Researcher: The target is the ribosomal processing cysteine protease Prp from Lachnospiraceae: MMTKIKITNVPGYCHIRIEGHAGYGFANLLPEGNDIVCAAISVLGQTAAQCIMDMSEAGKVGIKEMTIKDALIDIKAIPKQIHKSELDIMVKTIKTGYELLAKAHPAYISLGWET

The starting design is a 94-residue minibinder: MPGLSMDEIAKLIEPAAKEEFEKLEKLLKERGKSESDIDDTLMVIFALLQQIAAGKMNRKKALKYMKKNKEKFKNDKEIVDVIEKLFKKFLPKN

Backbone model:
């Protein structure tokens, strides 16, 4: 099973979608190795979601849509212009984390970036 | 558009480009694109046009994003033409 990570981050719109069977809450107790990859995927996705929620609470982004459930994290956010650079740094950090995971575990992760 | 909020700019873009966005949505549906991919395509273009209309993007950058969005559908002349028309409506002079 392969997790699909798609991140769109253009001026004025950010969409982060993590989809697949590697959800942390449903993959704990899988064979050794799979649990670790699933946990890493889930923590990165939940970190992105929490960062966006924190930014929204601080008035820096508007959340258009946020779904966090079994095997799906789907976040659509609209940053305020003056806070766009803060969102960009967070997105770049999350992308780097997923790139490291995909390099180490290419059979588990499919990446799609749009900038 | 000095002095306008992003919401006010959205209200200007929506009627000026409504026909083209509806045509783009129809074409994407006819090509069997998923609802998620259609929504993302429309949202990306709308957000970019908002930035252009707000004066937050020079002509060189606006043309770069136009090219990127056209390249996503380079084998589909009808979709490419609608995308080009949308961007050209709001291209800055410089």
């Amino acid at each position: 099973m392969m997790t699909k990570i798609k991140i769109t981050n253009v001026p004025g719109y950010c969409h982060i979608r993590i989809e697949g069977h590697a959800g942390y809450g449903f993959a704990n107790l899988l064979p050794e190795g799979n649990d670790i990859v699933c946990a890493a995927i889930s923590v990165l996705g939940q970190t992105a979601a929490q960062c966006i929620m924190d930014m929204s609470e601080a008035g820096k982004v508007g959340i258009k849509e946020m779904t966090i459930k079994d095997a799906l994290i789907d976040i659509k956010a609209i940053p305020k212009q003056i806070h766009k650079s803060e969102l960009d740094i967070m997105v770049k950090t999350i992308k780097t984390g997923y790139e490291l995971l995909a390099k180490a575990h290419p059979a588990y992760i499919s990446l799609g970036w749009e900038t | 558009m000095p002095g306008l909020s992003m919401d006010e700019i959205a209200k200007l873009i929506e009627p000026a480009a409504k026909e083209e966005f509806e045509k783009l949505e129809k074409l994407l549906k006819e090509r069997g694109k998923s609802e998620s991919d259609i929504d993302d395509t429309l949202m990306v273009i709308f957000a970019l046009l908002q930035q252009i209309a707000a004066g937050k993007m020079n002509r060189k950058k606006a043309l770069k994003y136009m090219k990127k969005n056209k390249e996503k559908f380079k084998n589909d002349k009808e979709i490419v033409d609608v995308i080009e028309k949308l961007f050209k409506k709001f291209l800055p002079k410089n």

How does it sit on the target?

Modeller: Every structure and outcome here is a prediction, and none rests on a measurement. The binder's second helix lies across the target's strands and an adjoining loop. Binder D40 hydrogen-bonds to target T8, Y13 and H15 and forms a salt bridge with K6. Further along, binder M43, V44, A47, L48 and Q51 cover the target stretch from V10 to Y13. The third helix reaches target P11, E114 and T115.

Researcher: What do the binder mutations M43Q and K68P do?

Modeller: The variant underperforms the starting design in silico. On the second helix, Q43 still rests against target Y13 and K64, as methionine does. On the third, P68 loses the lysine's hydrogen bond to the target T115 backbone, and binder D40 also loses its bond to T8. Proline may disturb the helix, but the two mutations can't be judged separately. The starting design remains the reference, meaning the best design so far.

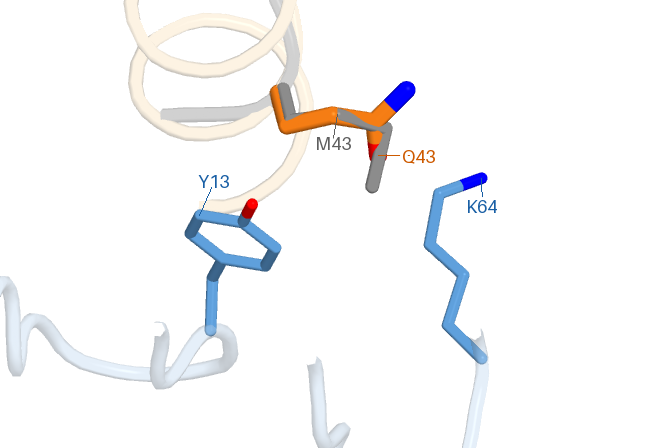
M43Q is shown with the old side chain in gray, the new one in orange, and target Y13 and K64 in blue. Throughout, dashed lines are the polar contacts of just the one model drawn; only those that persist from model to model count as bonds in the text.

Researcher: What about M43W with A47L?

Modeller: That is expected to hurt badly. In the reference, M43 lies against target Y13 and K64, and A47, a helical turn away, meets target G12. The variant has no reliable placement. Glycine lets a helix come very close, so two larger side chains may crowd this patch.

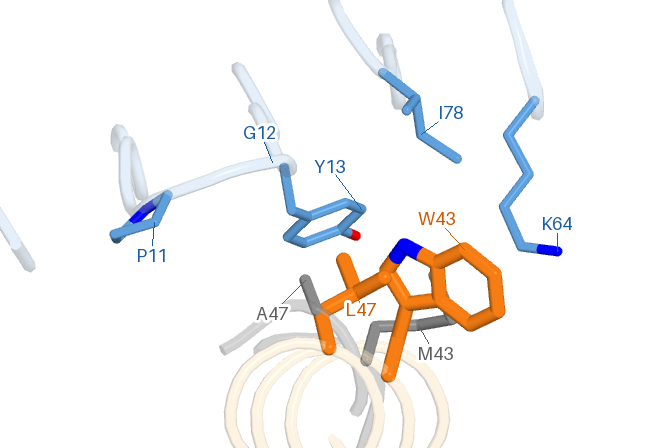
M43W and A47L appear with target P11, G12, Y13, K64 and I78.

Researcher: And D39G with L48A, both on the second helix?

Modeller: It scores about level with the reference, which stays in place. The salt bridge from binder D39 to target K76 disappears, as do L48's packing against target P11 and D40's bond to target T8. I infer that these contacts are dispensable in this setting.

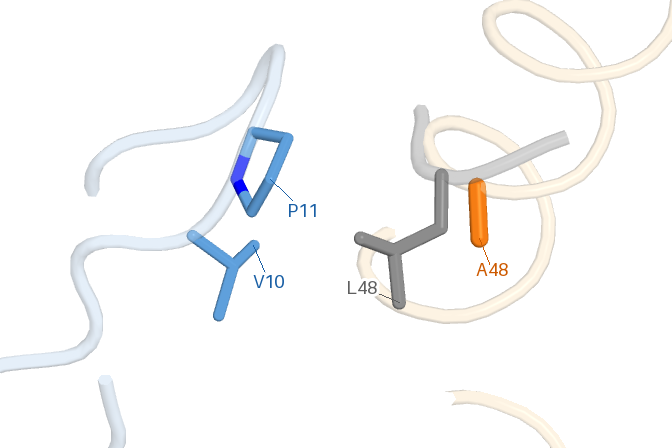
L48A is shown beside target V10 and P11.

Researcher: Suppose the mutations are D40S and M43S.

Modeller: They are expected to reduce affinity sharply. The binder's position becomes uncertain, so new contacts can't be read. Serine lacks the charge that D40 offers target K6 and probably can't span T8, Y13 and H15. It also gives target Y13 less nonpolar surface than M43 does. Either change could matter.

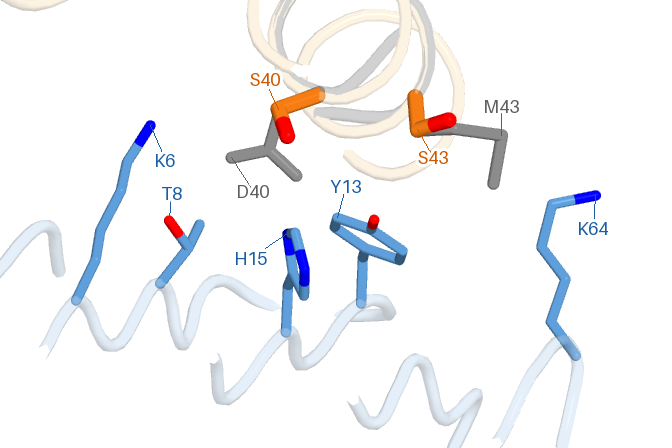
D40S and M43S are laid onto the earlier design's pose, with target K6, T8, Y13, H15 and K64.

Researcher: How does D40S fare with M43Y?

Modeller: It scores far below the reference, again with no trustworthy arrangement. Tyrosine could in principle stack with target Y13 where methionine packs, but it doesn't rescue this variant. Suspicion falls on the shared loss of D40's polar network, though that mutation never appears alone.

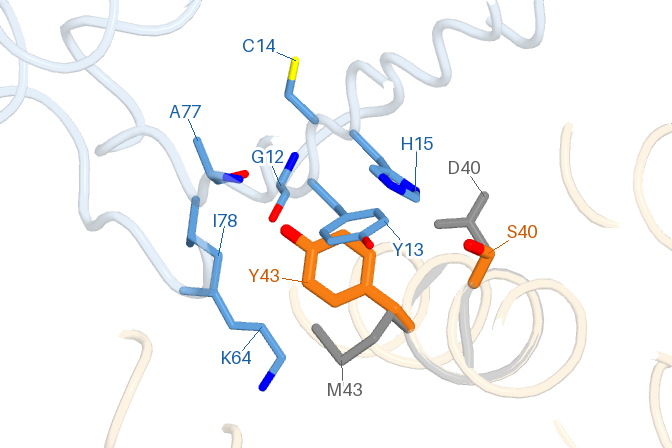
M43Y and D40S are overlaid on the earlier design's pose, near target residues including Y13, H15 and K64.

Researcher: What happens with M43E and K56E?

Modeller: The pair underperforms heavily in silico. Binder K56 sits in a loop and touches target Q81 in the reference, but the variant can't be placed with confidence. Although target K64 is near position 43, a carboxylate may be costly to bury against Y13. The charge reversal at 56 could also contribute.

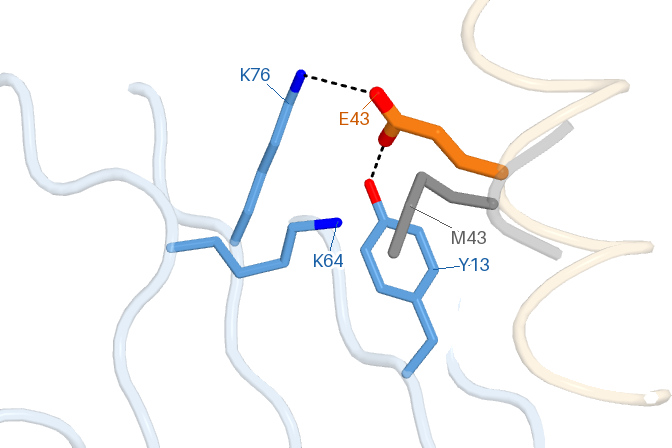
M43E is drawn with target Y13, K64 and K76.

Researcher: And L48D with K56V?

Modeller: A large drop in affinity is predicted. These replace the side chains that meet target P11 and Q81, and no dependable pose emerges. Since the variant with alanine at 48 holds level, lost leucine packing seems an insufficient reason. A charge beside the proline ring, or valine in the binder's loop, is more plausible.

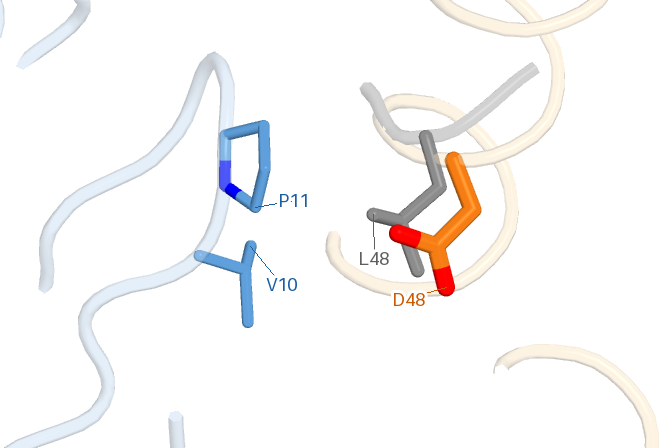
L48D appears next to target V10 and P11.

Researcher: What about M43A with Y65R?

Modeller: This variant outperforms the reference in silico and replaces it, so both mutations carry forward. A43 gives up methionine's contact with target K64 but still touches Y13. On the third helix, R65 keeps the tyrosine's packing against target P11 and adds a hydrogen bond to the T115 backbone. Arginine suits both jobs, with a nonpolar stem and a tip that donates hydrogen bonds. That may explain the gain, though the smaller residue at 43 could share the credit.

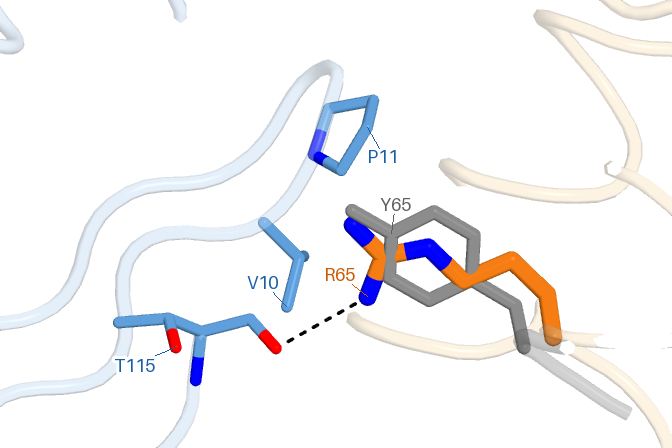
Y65R is shown with target V10, P11 and T115.

Researcher: From there, what do A43G and K68L do?

Modeller: They are expected to hurt considerably. G43 only grazes target Y13, and L68 can't make the lysine's hydrogen bond to target T115. Binder R65 also comes off P11, and new packing between binder S36 and target R17 doesn't compensate. Alanine's methyl may be the least that Y13 needs, and glycine tends to loosen helices, but the lost bond is an equally reasonable cause.

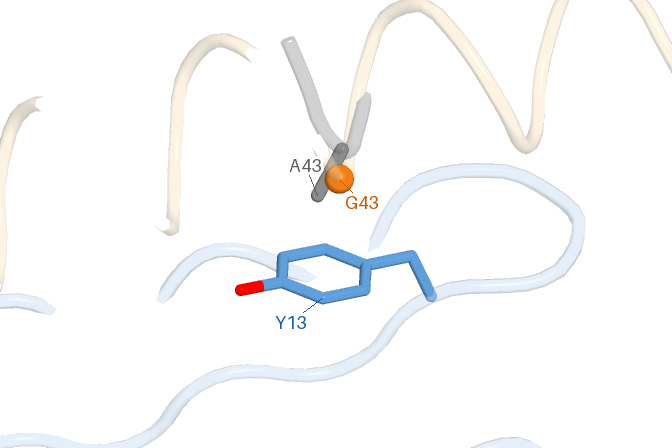
A43G is drawn beside target Y13.

Researcher: How about D40T and K72N?

Modeller: The variant scores far below the reference. There, binder D40 pairs with target K6 and bonds to Y13 and H15, while K72 on the third helix forms a salt bridge with target E114. The variant's contacts are unresolved, but both replacements are neutral, so it may suffer from losing two charge pairings at once.

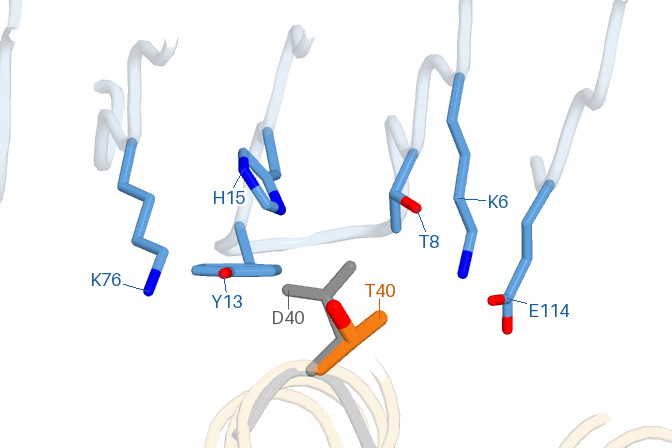
D40T is laid onto the earlier design's pose, among target residues including K6, T8, Y13 and H15.

Researcher: And D40Y with R65K?

Modeller: Affinity is expected to fall steeply, and the binder finds no convincing position. Tyrosine puts a large neutral ring where aspartate fits among target K6, Y13 and H15. Lysine keeps the charge at 65, but may not reproduce arginine's simultaneous reach to target P11 and T115.

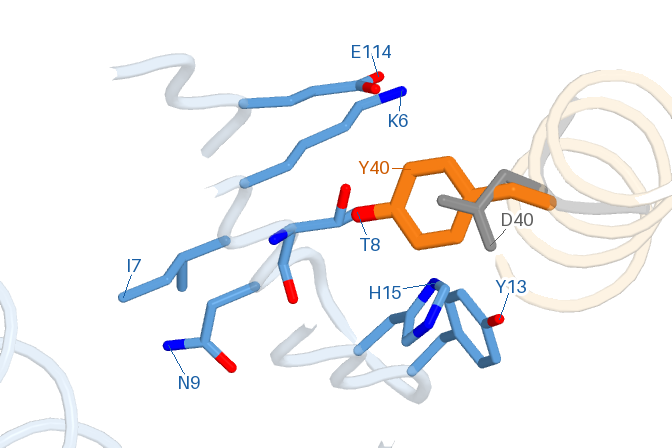
D40Y is superimposed on the earlier design's pose, with target residues including K6, T8, Y13 and H15.

Researcher: What if R65K comes with A47S?

Modeller: That also underperforms by a wide margin in silico, with no reliable structure to explain it. Serine adds a hydroxyl where alanine lies against target G12, and burying it could be costly. R65K recurs, which suggests that positive charge alone may not replace arginine, but its effect isn't isolated.

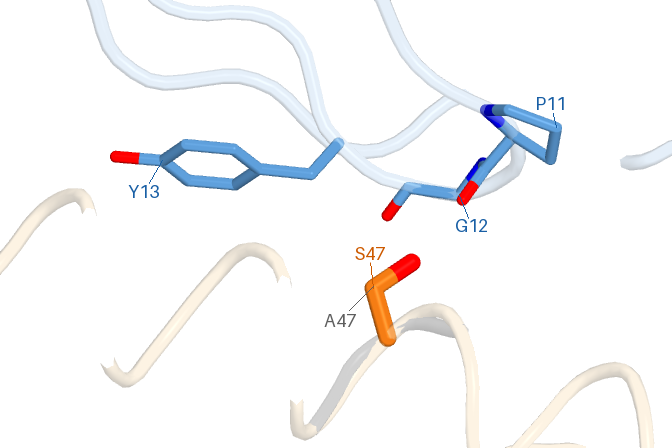
A47S is placed on the earlier design's pose beside target P11, G12 and Y13.

Researcher: What do D40E and K56R give?

Modeller: They score far below the reference, even though both charges are preserved. The binding mode is uncertain. Glutamate's extra carbon might push the carboxylate out of register with target Y13 and H15, or arginine might fit poorly where K56 meets target Q81.

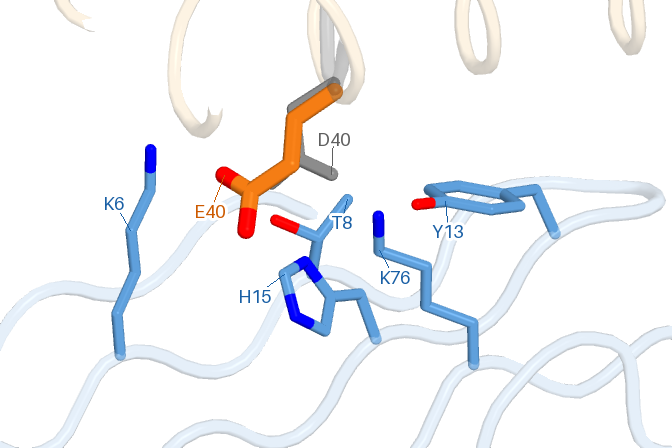
D40E is overlaid on the earlier design's pose with target K6, T8, Y13, H15 and K76.

Researcher: And A47Y with Q51E, along the second helix?

Modeller: The pair is expected to reduce affinity. Y47 leaves alanine's spot on target G12 for Y13 and I78, while E51 keeps glutamine's contact with P11 and adds G12. Binder M57 also reaches P11. However, binder D40 stops packing against target H15 and comes near the like-charged E114. The ring may shift the helix, so added contacts needn't mean a better fit.

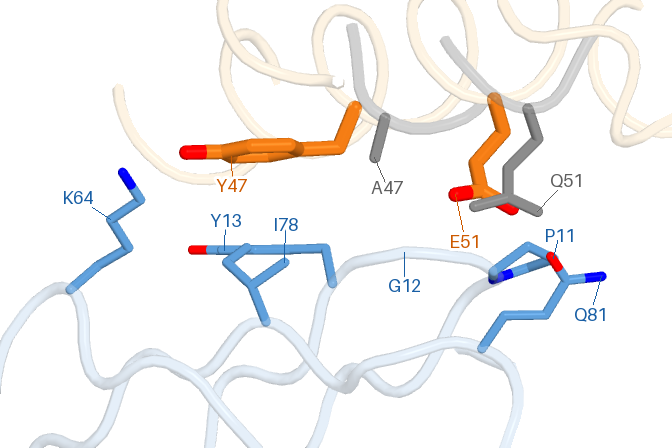
A47Y and Q51E appear with target residues including P11, G12, Y13 and I78.

Researcher: What about S36N with K56H?

Modeller: This is expected to enhance affinity, and it becomes the reference. On the second helix, S36 only brushes target H15 and R17, whereas the longer N36 settles against R17. In the loop, H56 keeps the contact with target Q81. The gain comes despite binder D37 losing its salt bridge to K6 and D40 approaching target E114. Closer packing at R17 is a plausible reason, but histidine may contribute too.

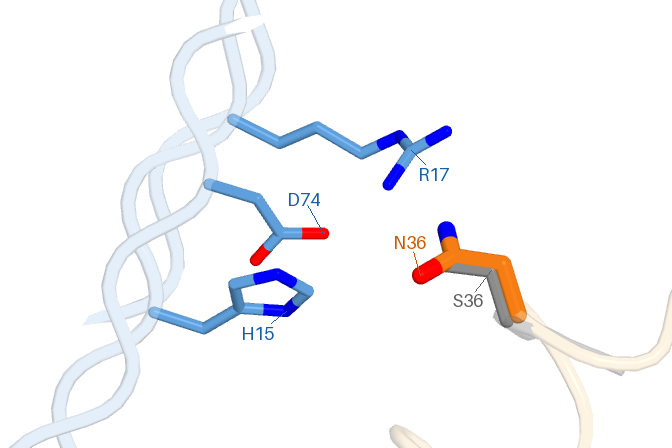
S36N is shown with target H15, R17 and D74.

Researcher: How do L48F and K77P fare on that design?

Modeller: They underperform it greatly in silico. F48 extends leucine's contact with target P11 to V10, and binder D39 and Q51 gain polar links to target K76 and Q81, respectively. Binder D40 moves clear of E114 but loses its bond to T8, and R65 loses its packing against P11. Position 77, on the fourth helix, has no lasting target contact either way, so any harm from proline would probably act through the binder's fold.

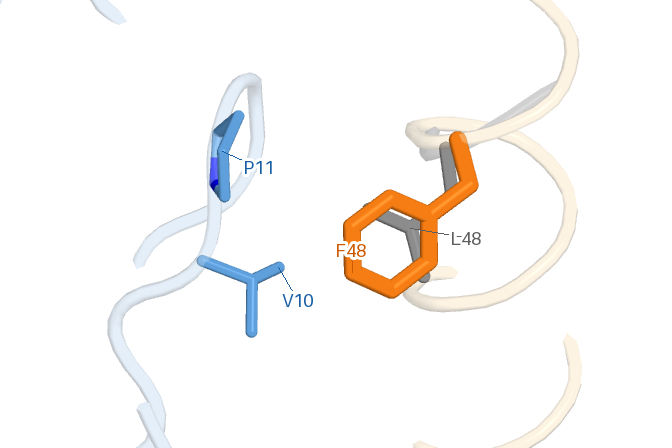
L48F is drawn beside target V10 and P11.

Researcher: And L48F with H56Q?

Modeller: That scores far below the reference too. The positions face target P11 and Q81, but the variant's placement is too uncertain to describe. Both variants with phenylalanine fare poorly, which hints that it is too bulky here, although each carries a second mutation.

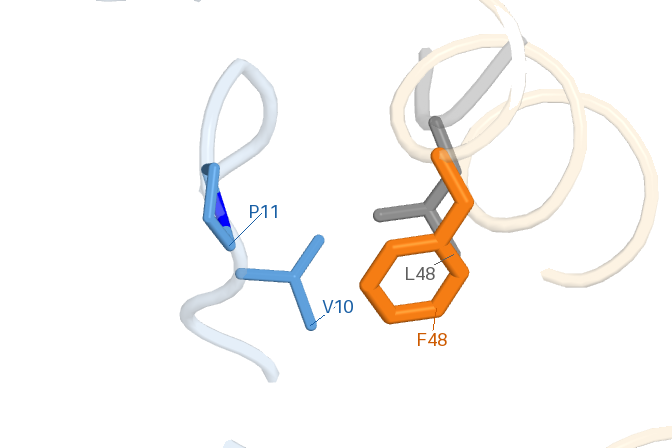
L48F in this variant appears with target V10 and P11.

Researcher: Which design comes out best overall?

Modeller: The one carrying S36N, M43A, K56H and Y65R. It scores far above the start, and its interface is predicted with confidence. Its sequence is: MPGLSMDEIAKLIEPAAKEEFEKLEKLLKERGKSENDIDDTLAVIFALLQQIAAGHMNRKKALKRMKKNKEKFKNDKEIVDVIEKLFKKFLPKN

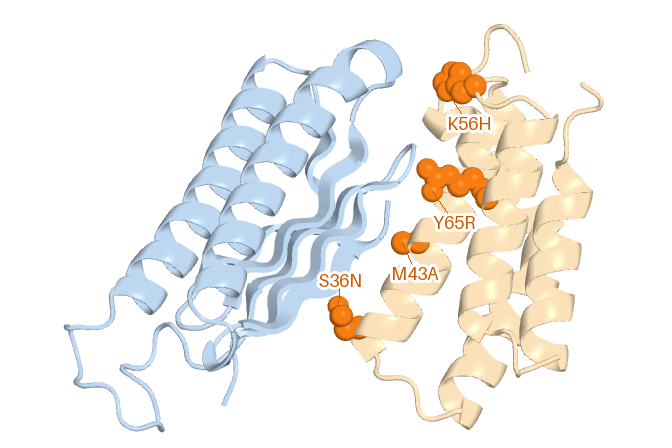
The whole final complex shows the target in pale blue, the binder in pale orange, and side chains that differ from the start as orange spheres.

Researcher: So what does this target want from a binder?

Modeller: The predictions favor aspartate at binder position 40, bonding to target T8, Y13 and H15, followed by a compact nonpolar face: alanines at 43 and 47 against Y13 and G12, and valine at 44 against V10 and Y13. Binder L48 and Q51 cover target P11, though alanine seems tolerated at 48. On the third helix, they favor arginine at 65 and lysine at 68 for the target's T115 backbone, and lysine at 72 for E114. Binder N36 and H56 complete the edges at target R17 and Q81.

Because the mutations come in pairs, each preference is an inference. With that limit, the predictions argue against replacing D40, even with glutamate, against aromatic bulk at 43, 47 or 48, against negative charge at 43 or 48, and against glycine at 43 or proline within the helices.